# Designing a minibinder for the MULE transposase domain-containing protein of Dipteronia dyeriana

Target sequence: MIRSVRGGHSMCPRVAENKEATSRWVASVIGKFIRSNPNGKSKLFKNELQQRFVVKVDNQTIYRAKKIVLETEKFHHVEAFGKLRKYENAIQTYNPGTNVFVAMNPDVKSKNPTFLRFYLSFKACQLGFLNGCRPLIGLDGCHLSGKFGGVLLLPTALDGNYCIIPIAISICESENAESWIWFLRQLRDSLG

Starting binder sequence: MFKYKHRHVFIKYGDLDAIIEQMEKYKKEKKEKAKKNGSDYDEKLNSSEVFREAIKKIAAKNQ

Backbone model:
Amino acid sequence: MIRSVRGGHSMCPRVAENKEATSRWVASVIGKFIRSNPNGKSKLFKNELQQRFVVKVDNQTIYRAKKIVLETEKFHHVEAFGKLRKYENAIQTYNPGTNVFVAMNPDVKSKNPTFLRFYLSFKACQLGFLNGCRPLIGLDGCHLSGKFGGVLLLPTALDGNYCIIPIAISICESENAESWIWFLRQLRDSLG
Amino acid sequence: MFKYKHRHVFIKYGDLDAIIEQMEKYKKEKKEKAKKNGSDYDEKLNSSEVFREAIKKIAAKNQ
């Protein structure tokens, strides 16, 4: 007869006896708090557990729980970018002439591609620039916060009434010469 | 008076190809100089300089 170690009664040792199961429990009950404080020290999370559940866990349990929560967050990011590539196909189908490109990092080690770059320029925006705007392009950039970082690039133009018209939107992994050159080439290809 | 958190740059549409070509040239030159000096090319450190120098060069040509 296989003893159901955790299915028996005396539920008190379930948290203290199996550190991997305890770490999964911690991740489940304070996962949102961990996601909101990804650089928080172990003391912060220990205090949260003591306050809410009157439970003490060691530093290794907290470390493992943080890894569980943050690794799951990475998986959700990969899944979201997979949906973006499917969206790329739909955009091109229903918006002929639109330039859209999703680049993934071919990370052989993870076997799951990670996001690298994104560029989108609707044909209507390209035509609006070419036919109705001054031949001057404003380039704005904004560093993205969060674990993956990156930069948002927004090329804009001014129409005849000095109204700002978006030409494209792009996200690159970092702001360096390689990503700037890549972005400018996408923009050049969009506008001819 | 507005304060912006990030840099805003204007380029002429007609200069776009020339700016791209100049950026490739400057990137190649900086990589070669770093290799010659026995140092690694720092992509992040050089990115702003490569972009700004390309814009300045092309603007000077078109005056």

Every structure and outcome described here is a model prediction, not an experimental measurement.

## Trial 1

What happens with Tyr13 to Gln and Met23 to Leu, both in the binder's first helix?

Prediction: Computed binding stays about the same. Gln13 keeps the backbone hydrogen bond to target Pro135 and still meets Phe129, but loses tyrosine's contacts with Leu130, Ile137, Leu191 and Gly192. Leu23 rests against target Ile181, as methionine does. The contacts leave unexplained why losing the ring costs so little. The starting design remains the parent sequence.

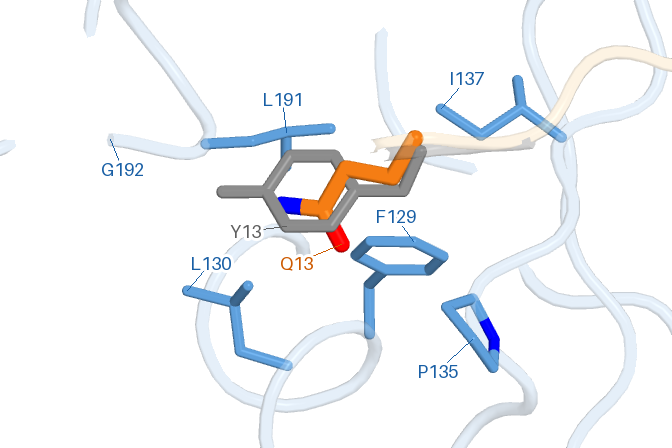
Binder Tyr13 to Gln near target Phe129, Pro135 and Leu191, with the old side chain gray, the new one orange and target residues blue. Here and below, any dashes link polar atoms that lie close in one sampled model; only those that persist from model to model count as bonds in the text.

## Trial 2

How does the binder fare with loop His8 to Pro, strand Phe10 to Trp and, in its second helix, Phe51 to Leu?

Prediction: It comes out ahead in the prediction. Trp10 keeps phenylalanine's contacts with target Leu136 and Gly138 and also reaches Ile137 and Leu158. Pro8 stays against target Asp140 without histidine's hydrogen bond, while Leu51 keeps target Trp180 but loses Leu139. Wider nonpolar coverage or a stiffer loop may help, though no replacement is isolated. All three enter the parent sequence.

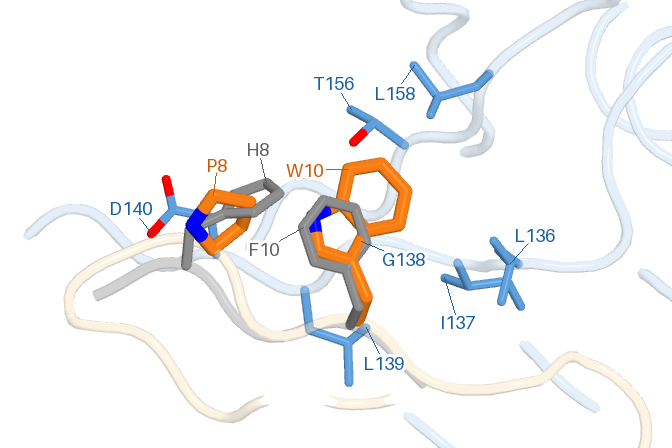
Binder Phe10 to Trp and His8 to Pro near target Leu136, Asp140 and Leu158.

## Trial 3

What follows from Ile11 to Met in the binder's strand, together with Met23 to Leu?

Prediction: Predicted affinity is essentially unchanged. Met11 preserves the backbone hydrogen bond to target Ile137 and the packing against Ile137 and Leu139, and Leu23 still meets target Ile181. Each exchanges one hydrophobic side chain for another with the same partners. Neither is kept.

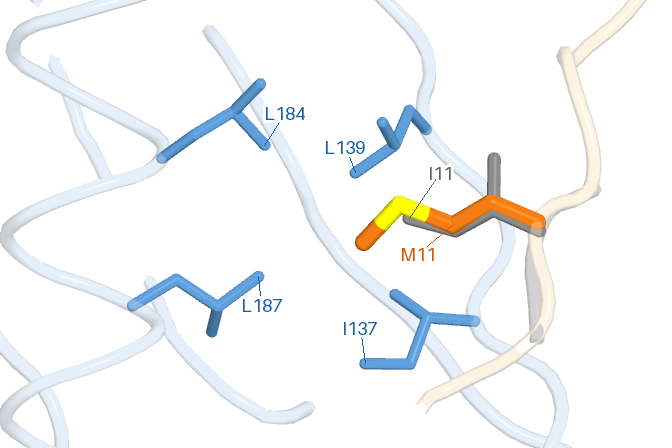
Binder Ile11 to Met near target Ile137 and Leu139.

## Trial 4

What about binder Trp10 to Phe, with Asp17 to His in the first helix?

Prediction: The design comes out about level in the prediction. Phe10 retains only target Gly138, and His17 touches target Arg188 without aspartate's salt bridge. Neither the larger ring nor that charge pair appears essential, which cautions against crediting Trp10 alone for trial 2. The parent sequence stays.

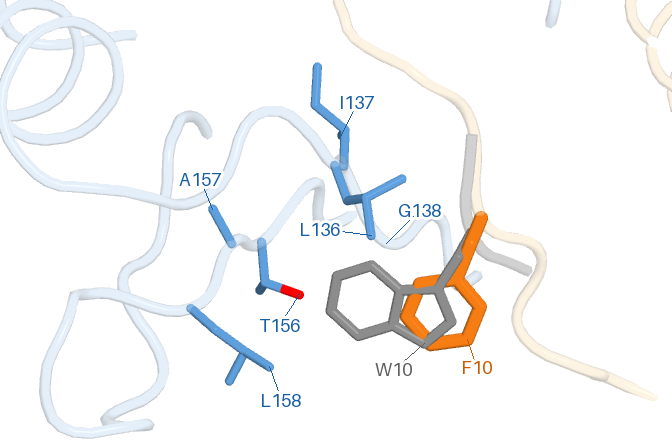
Binder Trp10 to Phe near target Leu136, Gly138 and Leu158.

## Trial 5

How does the binder respond to Ile11 to Met, loop Lys44 to Asp and second-helix Ser48 to Ala?

Prediction: Computed binding hardly moves. Met11 reproduces isoleucine's contacts. Lys44 only grazes target Ser174, Glu175 and Asn176, and Asp44 has no lasting partner. Ala48 brushes target Glu175 and Trp180, where serine has no stable contact. None is carried forward.

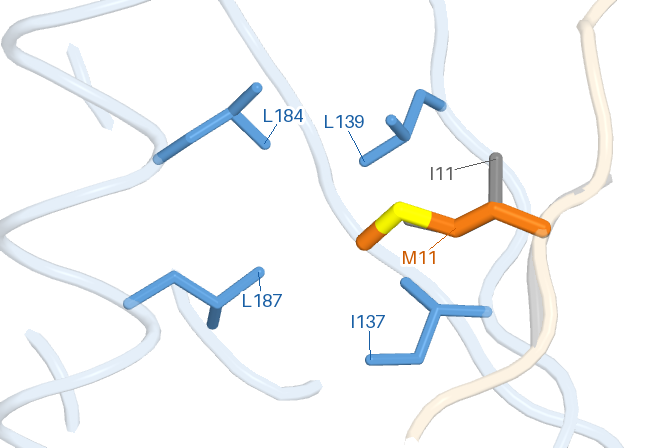
Binder Ile11 to Met beside target Ile137, Leu139 and Leu184.

## Trial 6

What comes of binder Pro8 to Ile, first-helix Leu16 to Glu and loop Glu43 to Arg?

Prediction: Predicted affinity is about the same. Ile8 meets target Gly138 instead of Asp140. Glu16 keeps target Arg188 but loses the hydrophobic Leu184 and Leu187. Arg43 gives up target Asn176 and removes a negative charge near Glu178, so reduced repulsion may offset lost packing. The parent sequence is retained.

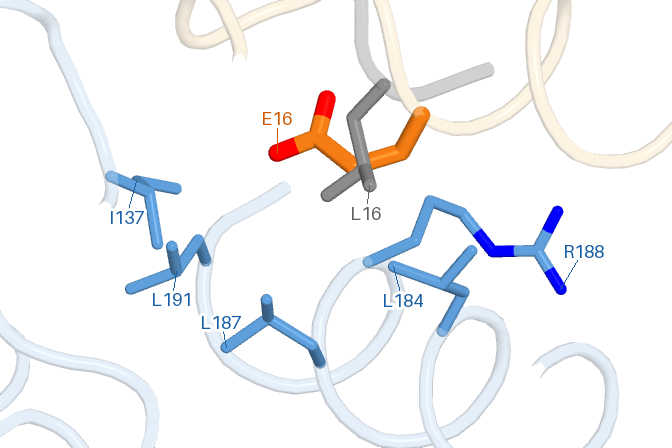
Binder Leu16 to Glu near target Leu184, Leu187 and Arg188.

## Trial 7

What if the binder takes just Ile11 to Met and Lys44 to Asp?

Prediction: Computed binding goes up. Met11 keeps target Ile137 and Leu139, and Asp44 loses lysine's faint contacts. Elsewhere, binder Lys31 gains a salt bridge with target Glu178, and binder Glu43 no longer sits near that like charge. This rearrangement may explain the gain. Trial 5 differs only by Ala48, suggesting that alanine there cancels the benefit. Met11 and Asp44 join the parent sequence.

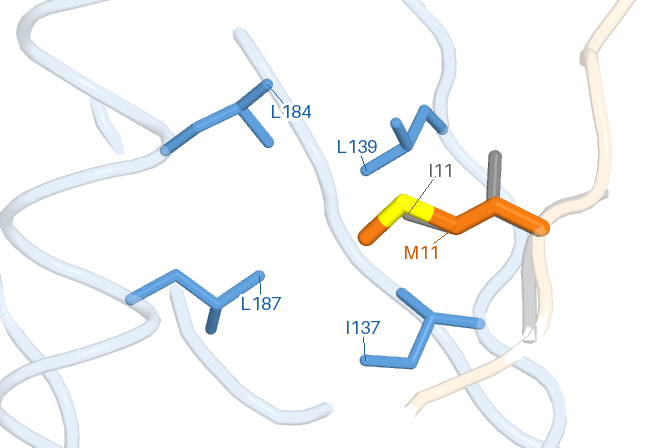
Binder Ile11 to Met with target Ile137, Leu139 and Leu187.

## Trial 8

Where do loop Arg7 to Gly and Leu16 to Met leave the binder?

Prediction: It comes out behind in the prediction. Gly7 loses arginine's light touch on target Leu139 and Asp140, and Met16 trades target Leu184 for Leu187 while keeping Arg188. Backbone hydrogen bonds from binder Leu45 to target Ala177 and binder Ser47 to target Glu175 also disappear. Glycine may loosen the approach to the strand, but its effect is not isolated. Both replacements are dropped.

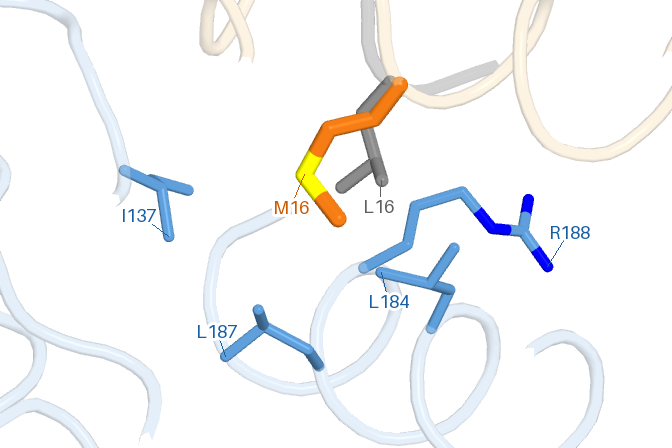
Binder Leu16 to Met among target Leu184, Leu187 and Arg188.

## Trial 9

What is the effect of binder Met23 to Leu with loop Ser47 to Gly?

Prediction: Predicted affinity is lower. Leu23 still meets target Ile181, but Gly47 loses the backbone hydrogen bond to target Glu175, and binder Leu45 loses its bond to target Ala177. Since Leu23 is tolerated in trials 1 and 3, a more flexible loop is the likelier cause. The parent sequence stands.

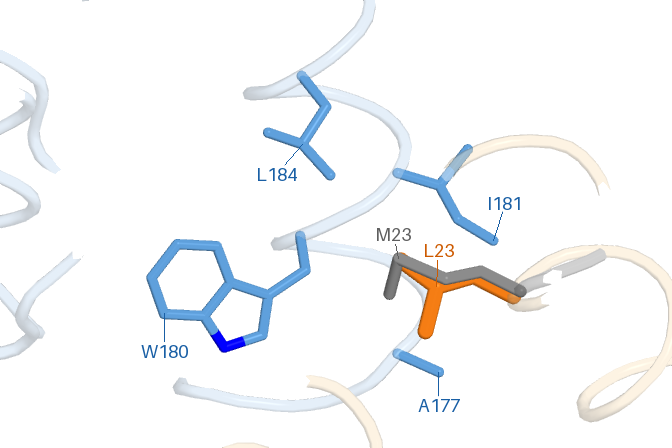
Binder Met23 to Leu near target Trp180 and Ile181.

## Trial 10

How does the binder do with Met11 to Lys and first-helix Lys27 to Arg?

Prediction: Computed binding goes down sharply. Lys11 keeps the backbone hydrogen bond but loses the packing against target Ile137 and Leu139. Arg27 forms a salt bridge with target Glu178 and loses Ile181. A charge on the hydrophobic patch that accepts both isoleucine and methionine is probably the main cost. Neither replacement is kept.

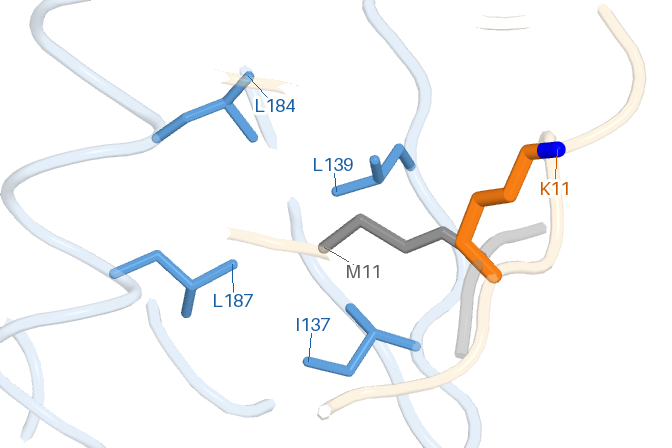
Binder Met11 to Lys facing target Ile137 and Leu139.

## Trial 11

What happens with binder Pro8 to Glu and first-helix Ile20 to Ala?

Prediction: The design comes out far behind in the prediction. Glu8 puts a negative charge near target Asp140, where proline makes an uncharged contact. Ala20 still touches target Leu184 and Arg185 but no longer reaches Arg188. Repulsion and thinner packing could both contribute. The parent sequence is unchanged.

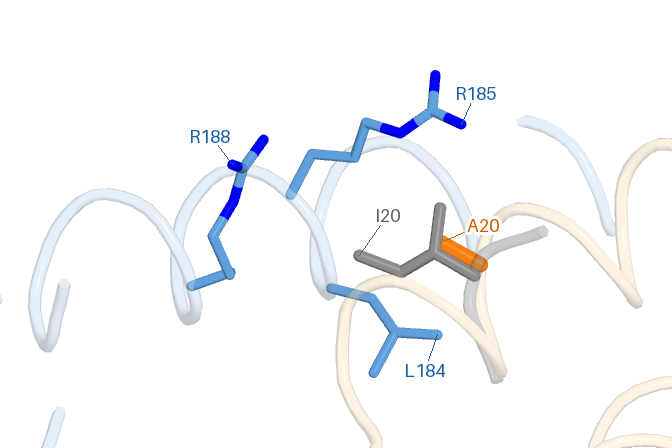
Binder Ile20 to Ala near target Leu184, Arg185 and Arg188.

## Trial 12

What results from binder Arg7 to Gly, first-helix Glu24 to Met and Glu43 to Pro?

Prediction: Computed binding goes down. Met24 lies against target Ile181 and Arg185 but cannot form glutamate's salt bridge with the arginine. Gly7 skims target Asp140, and Pro43 gains target Asn176. Binder Leu45 and Ser47 lose their backbone bonds and Lys31 its salt bridge, so the new packing may not repay the polar losses. All three are set aside.

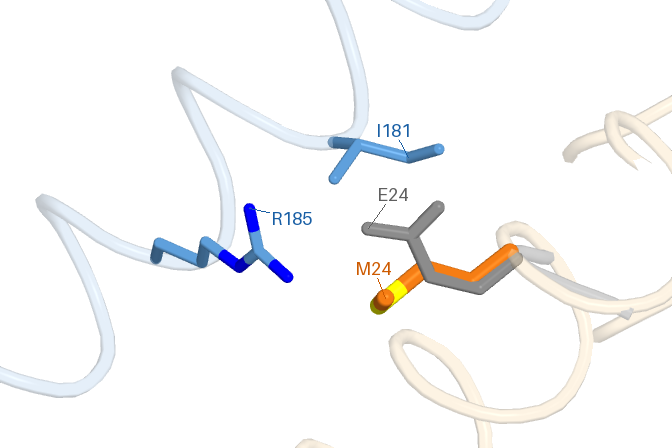
Binder Glu24 to Met beside target Ile181 and Arg185.

## Trial 13

What about binder loop His6 to Arg, combined with Leu51 to Met?

Prediction: Predicted affinity holds roughly steady. Arg6 gives up histidine's contact with target Cys142 and only brushes Asp140 and Gly141. Met51 covers target Leu139 and Trp180 just as leucine does, suggesting that this spot accepts different hydrophobic shapes. The parent sequence stays.

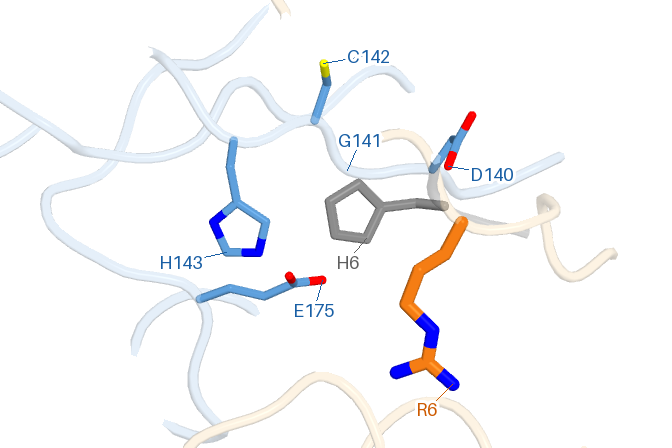
Binder His6 to Arg near target Asp140, Gly141 and Cys142.

## Trial 14

How do Arg7 to Gly, Leu16 to Met and Ser48 to Ala affect the binder?

Prediction: Predicted affinity is lower. Met16 again trades target Leu184 for Leu187, Gly7 grazes target Asp140, and Ala48 loosens serine's contact with target Glu175. Binder Lys31 also loses its salt bridge. Each design with Gly7 has fallen behind, though always with other replacements present. None is adopted.

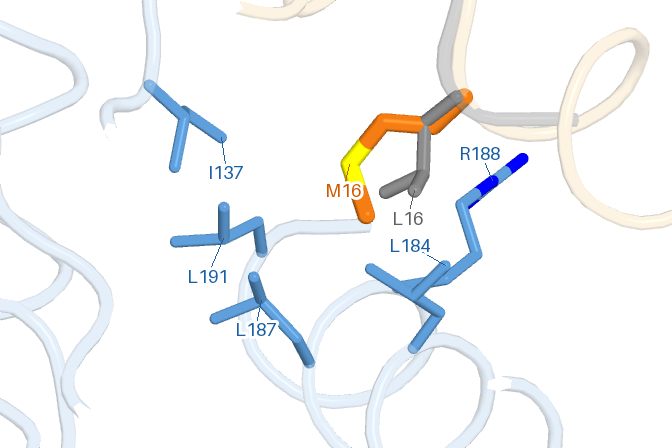
Binder Leu16 to Met near target Leu184, Leu187 and Leu191.

## Trial 15

What follows from binder first-helix Ile19 to Val, with Met23 to Leu and Ser48 to Ala?

Prediction: This variant comes out behind in the prediction. Val19 only skims target Leu184, as isoleucine does, and Leu23 keeps target Ile181. Ala48 holds target Glu175 more loosely, and binder Leu45 and Ser47 lose their backbone-to-backbone bonds. Disturbance around position 48 would fit trials 5 and 14. The parent sequence is retained.

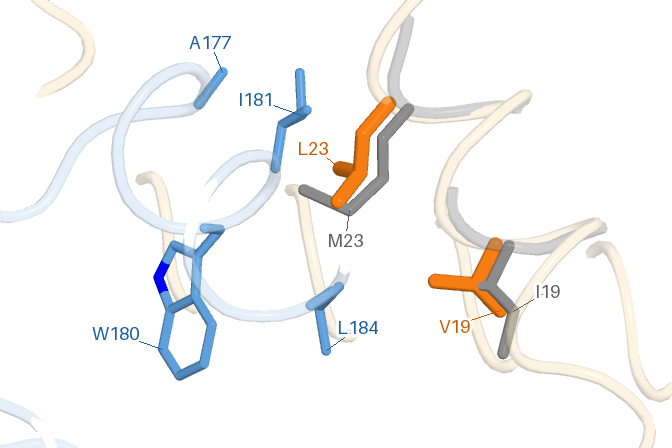
Binder Met23 to Leu and Ile19 to Val near target Ile181 and Leu184.

## Trial 16

How does the binder fare with Tyr13 to Gly and Lys31 to Gln, both in its first helix?

Prediction: Computed binding goes down. Gly13 keeps only faint contact with target Pro135 and Ile137, losing tyrosine's packing and hydrogen bonds, including the backbone bond that glutamine preserves in trial 1. Neutral Gln31 loses the salt bridge with target Glu178. Either loss could matter, and neither replacement is kept.

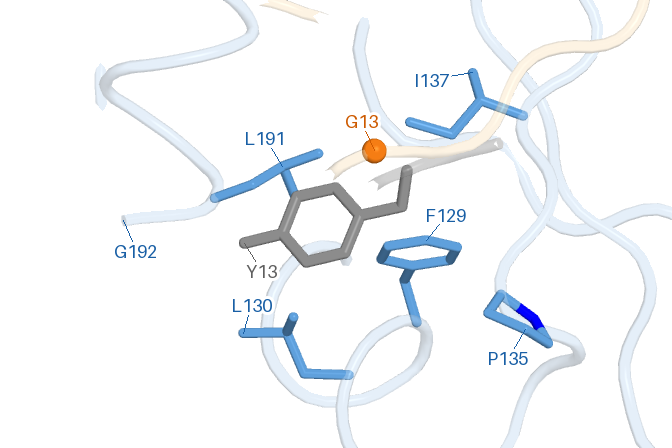
Binder Tyr13 to Gly near target Phe129, Pro135 and Ile137.

## Trial 17

What comes of binder His6 to Tyr, Trp10 to Met and loop Asn46 to Phe?

Prediction: Predicted affinity is lower. Tyr6 loses target Cys142, and Met10 keeps target Leu136, Ile137 and Gly138 but not Leu158. Phe46 settles against target Asn176 and Ala177, where asparagine only grazes the loop, while binder Leu45 and Ser47 lose their backbone bonds. Earlier trials tolerate losing Cys142 or Leu158, so the bulky Phe46 may be responsible. The parent sequence stands.

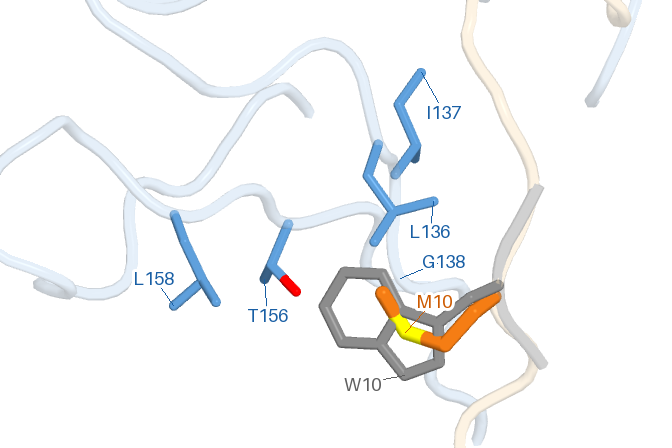
Binder Trp10 to Met near target Leu136, Ile137 and Leu158.

## Trial 18

What is the effect of binder His6 to Thr with Ile20 to Phe?

Prediction: Predicted affinity is much lower. Thr6 leaves target Cys142, hydrogen-bonds to the Gly141 backbone and touches Glu175. Phe20 keeps isoleucine's partners, target Leu184, Arg185 and Arg188, but binder Leu16, Lys27 and Ser47 each lose an interaction. The larger ring may displace the helix, although the contacts do not clearly explain so large a drop. Both replacements are dropped.

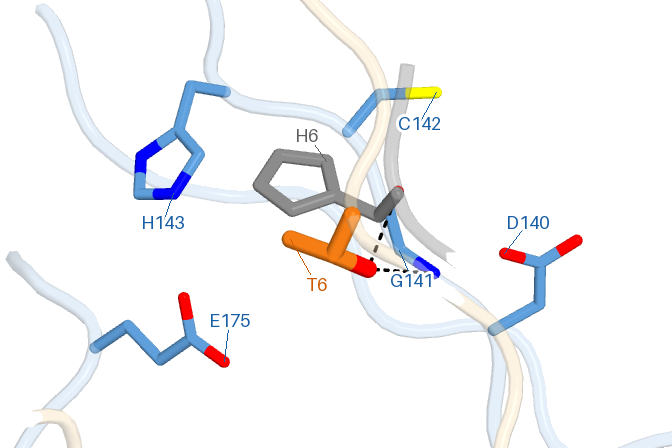
Binder His6 to Thr near target Gly141, Cys142 and Glu175.

## What does this target want from a binder?

The best design comes from trial 7 and is far ahead of the start in the prediction. It carries His8 to Pro, Phe10 to Trp, Ile11 to Met, Lys44 to Asp and Phe51 to Leu.

Final binder sequence: MFKYKHRPVWMKYGDLDAIIEQMEKYKKEKKEKAKKNGSDYDEDLNSSEVLREAIKKIAAKNQ

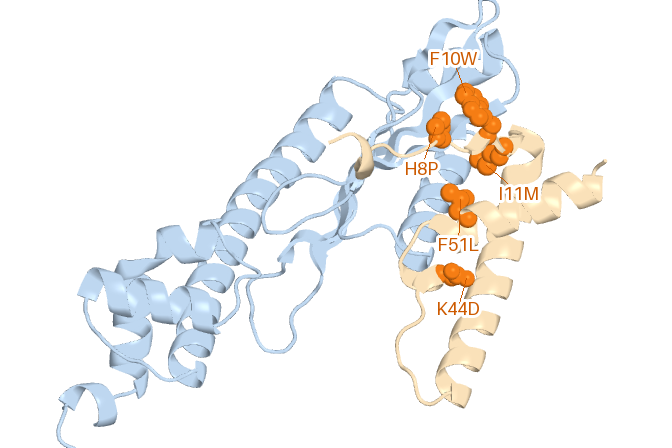
The final complex, with the target pale blue, the binder pale orange and side chains that differ from the start as orange spheres.

The predictions favor a binder strand whose Val9 and Met11 pair with the backbone of target Leu139 and Ile137. Position 11 suits methionine or isoleucine, position 10 an aromatic ring, and position 51 leucine or methionine against target Trp180.

Along the binder's first helix, they favor medium-sized hydrophobic residues at 20 and 23 against target Leu184 and Ile181, with Glu24 and Lys31 complementing target Arg185 and Glu178. Tyr13 covers the patch around target Pro135, though glutamine is tolerated. Binder Leu45 and Ser47 should keep their backbone bonds to target Ala177 and Glu175, with serine retained at 48.

The largest predicted losses accompany lysine at binder position 11, glutamate at 8, and alanine or phenylalanine at 20. Glycine at 7, 13 or 47 also appears only in designs that fall behind. Because these replacements come in combinations, each is a suspect rather than a proven cause.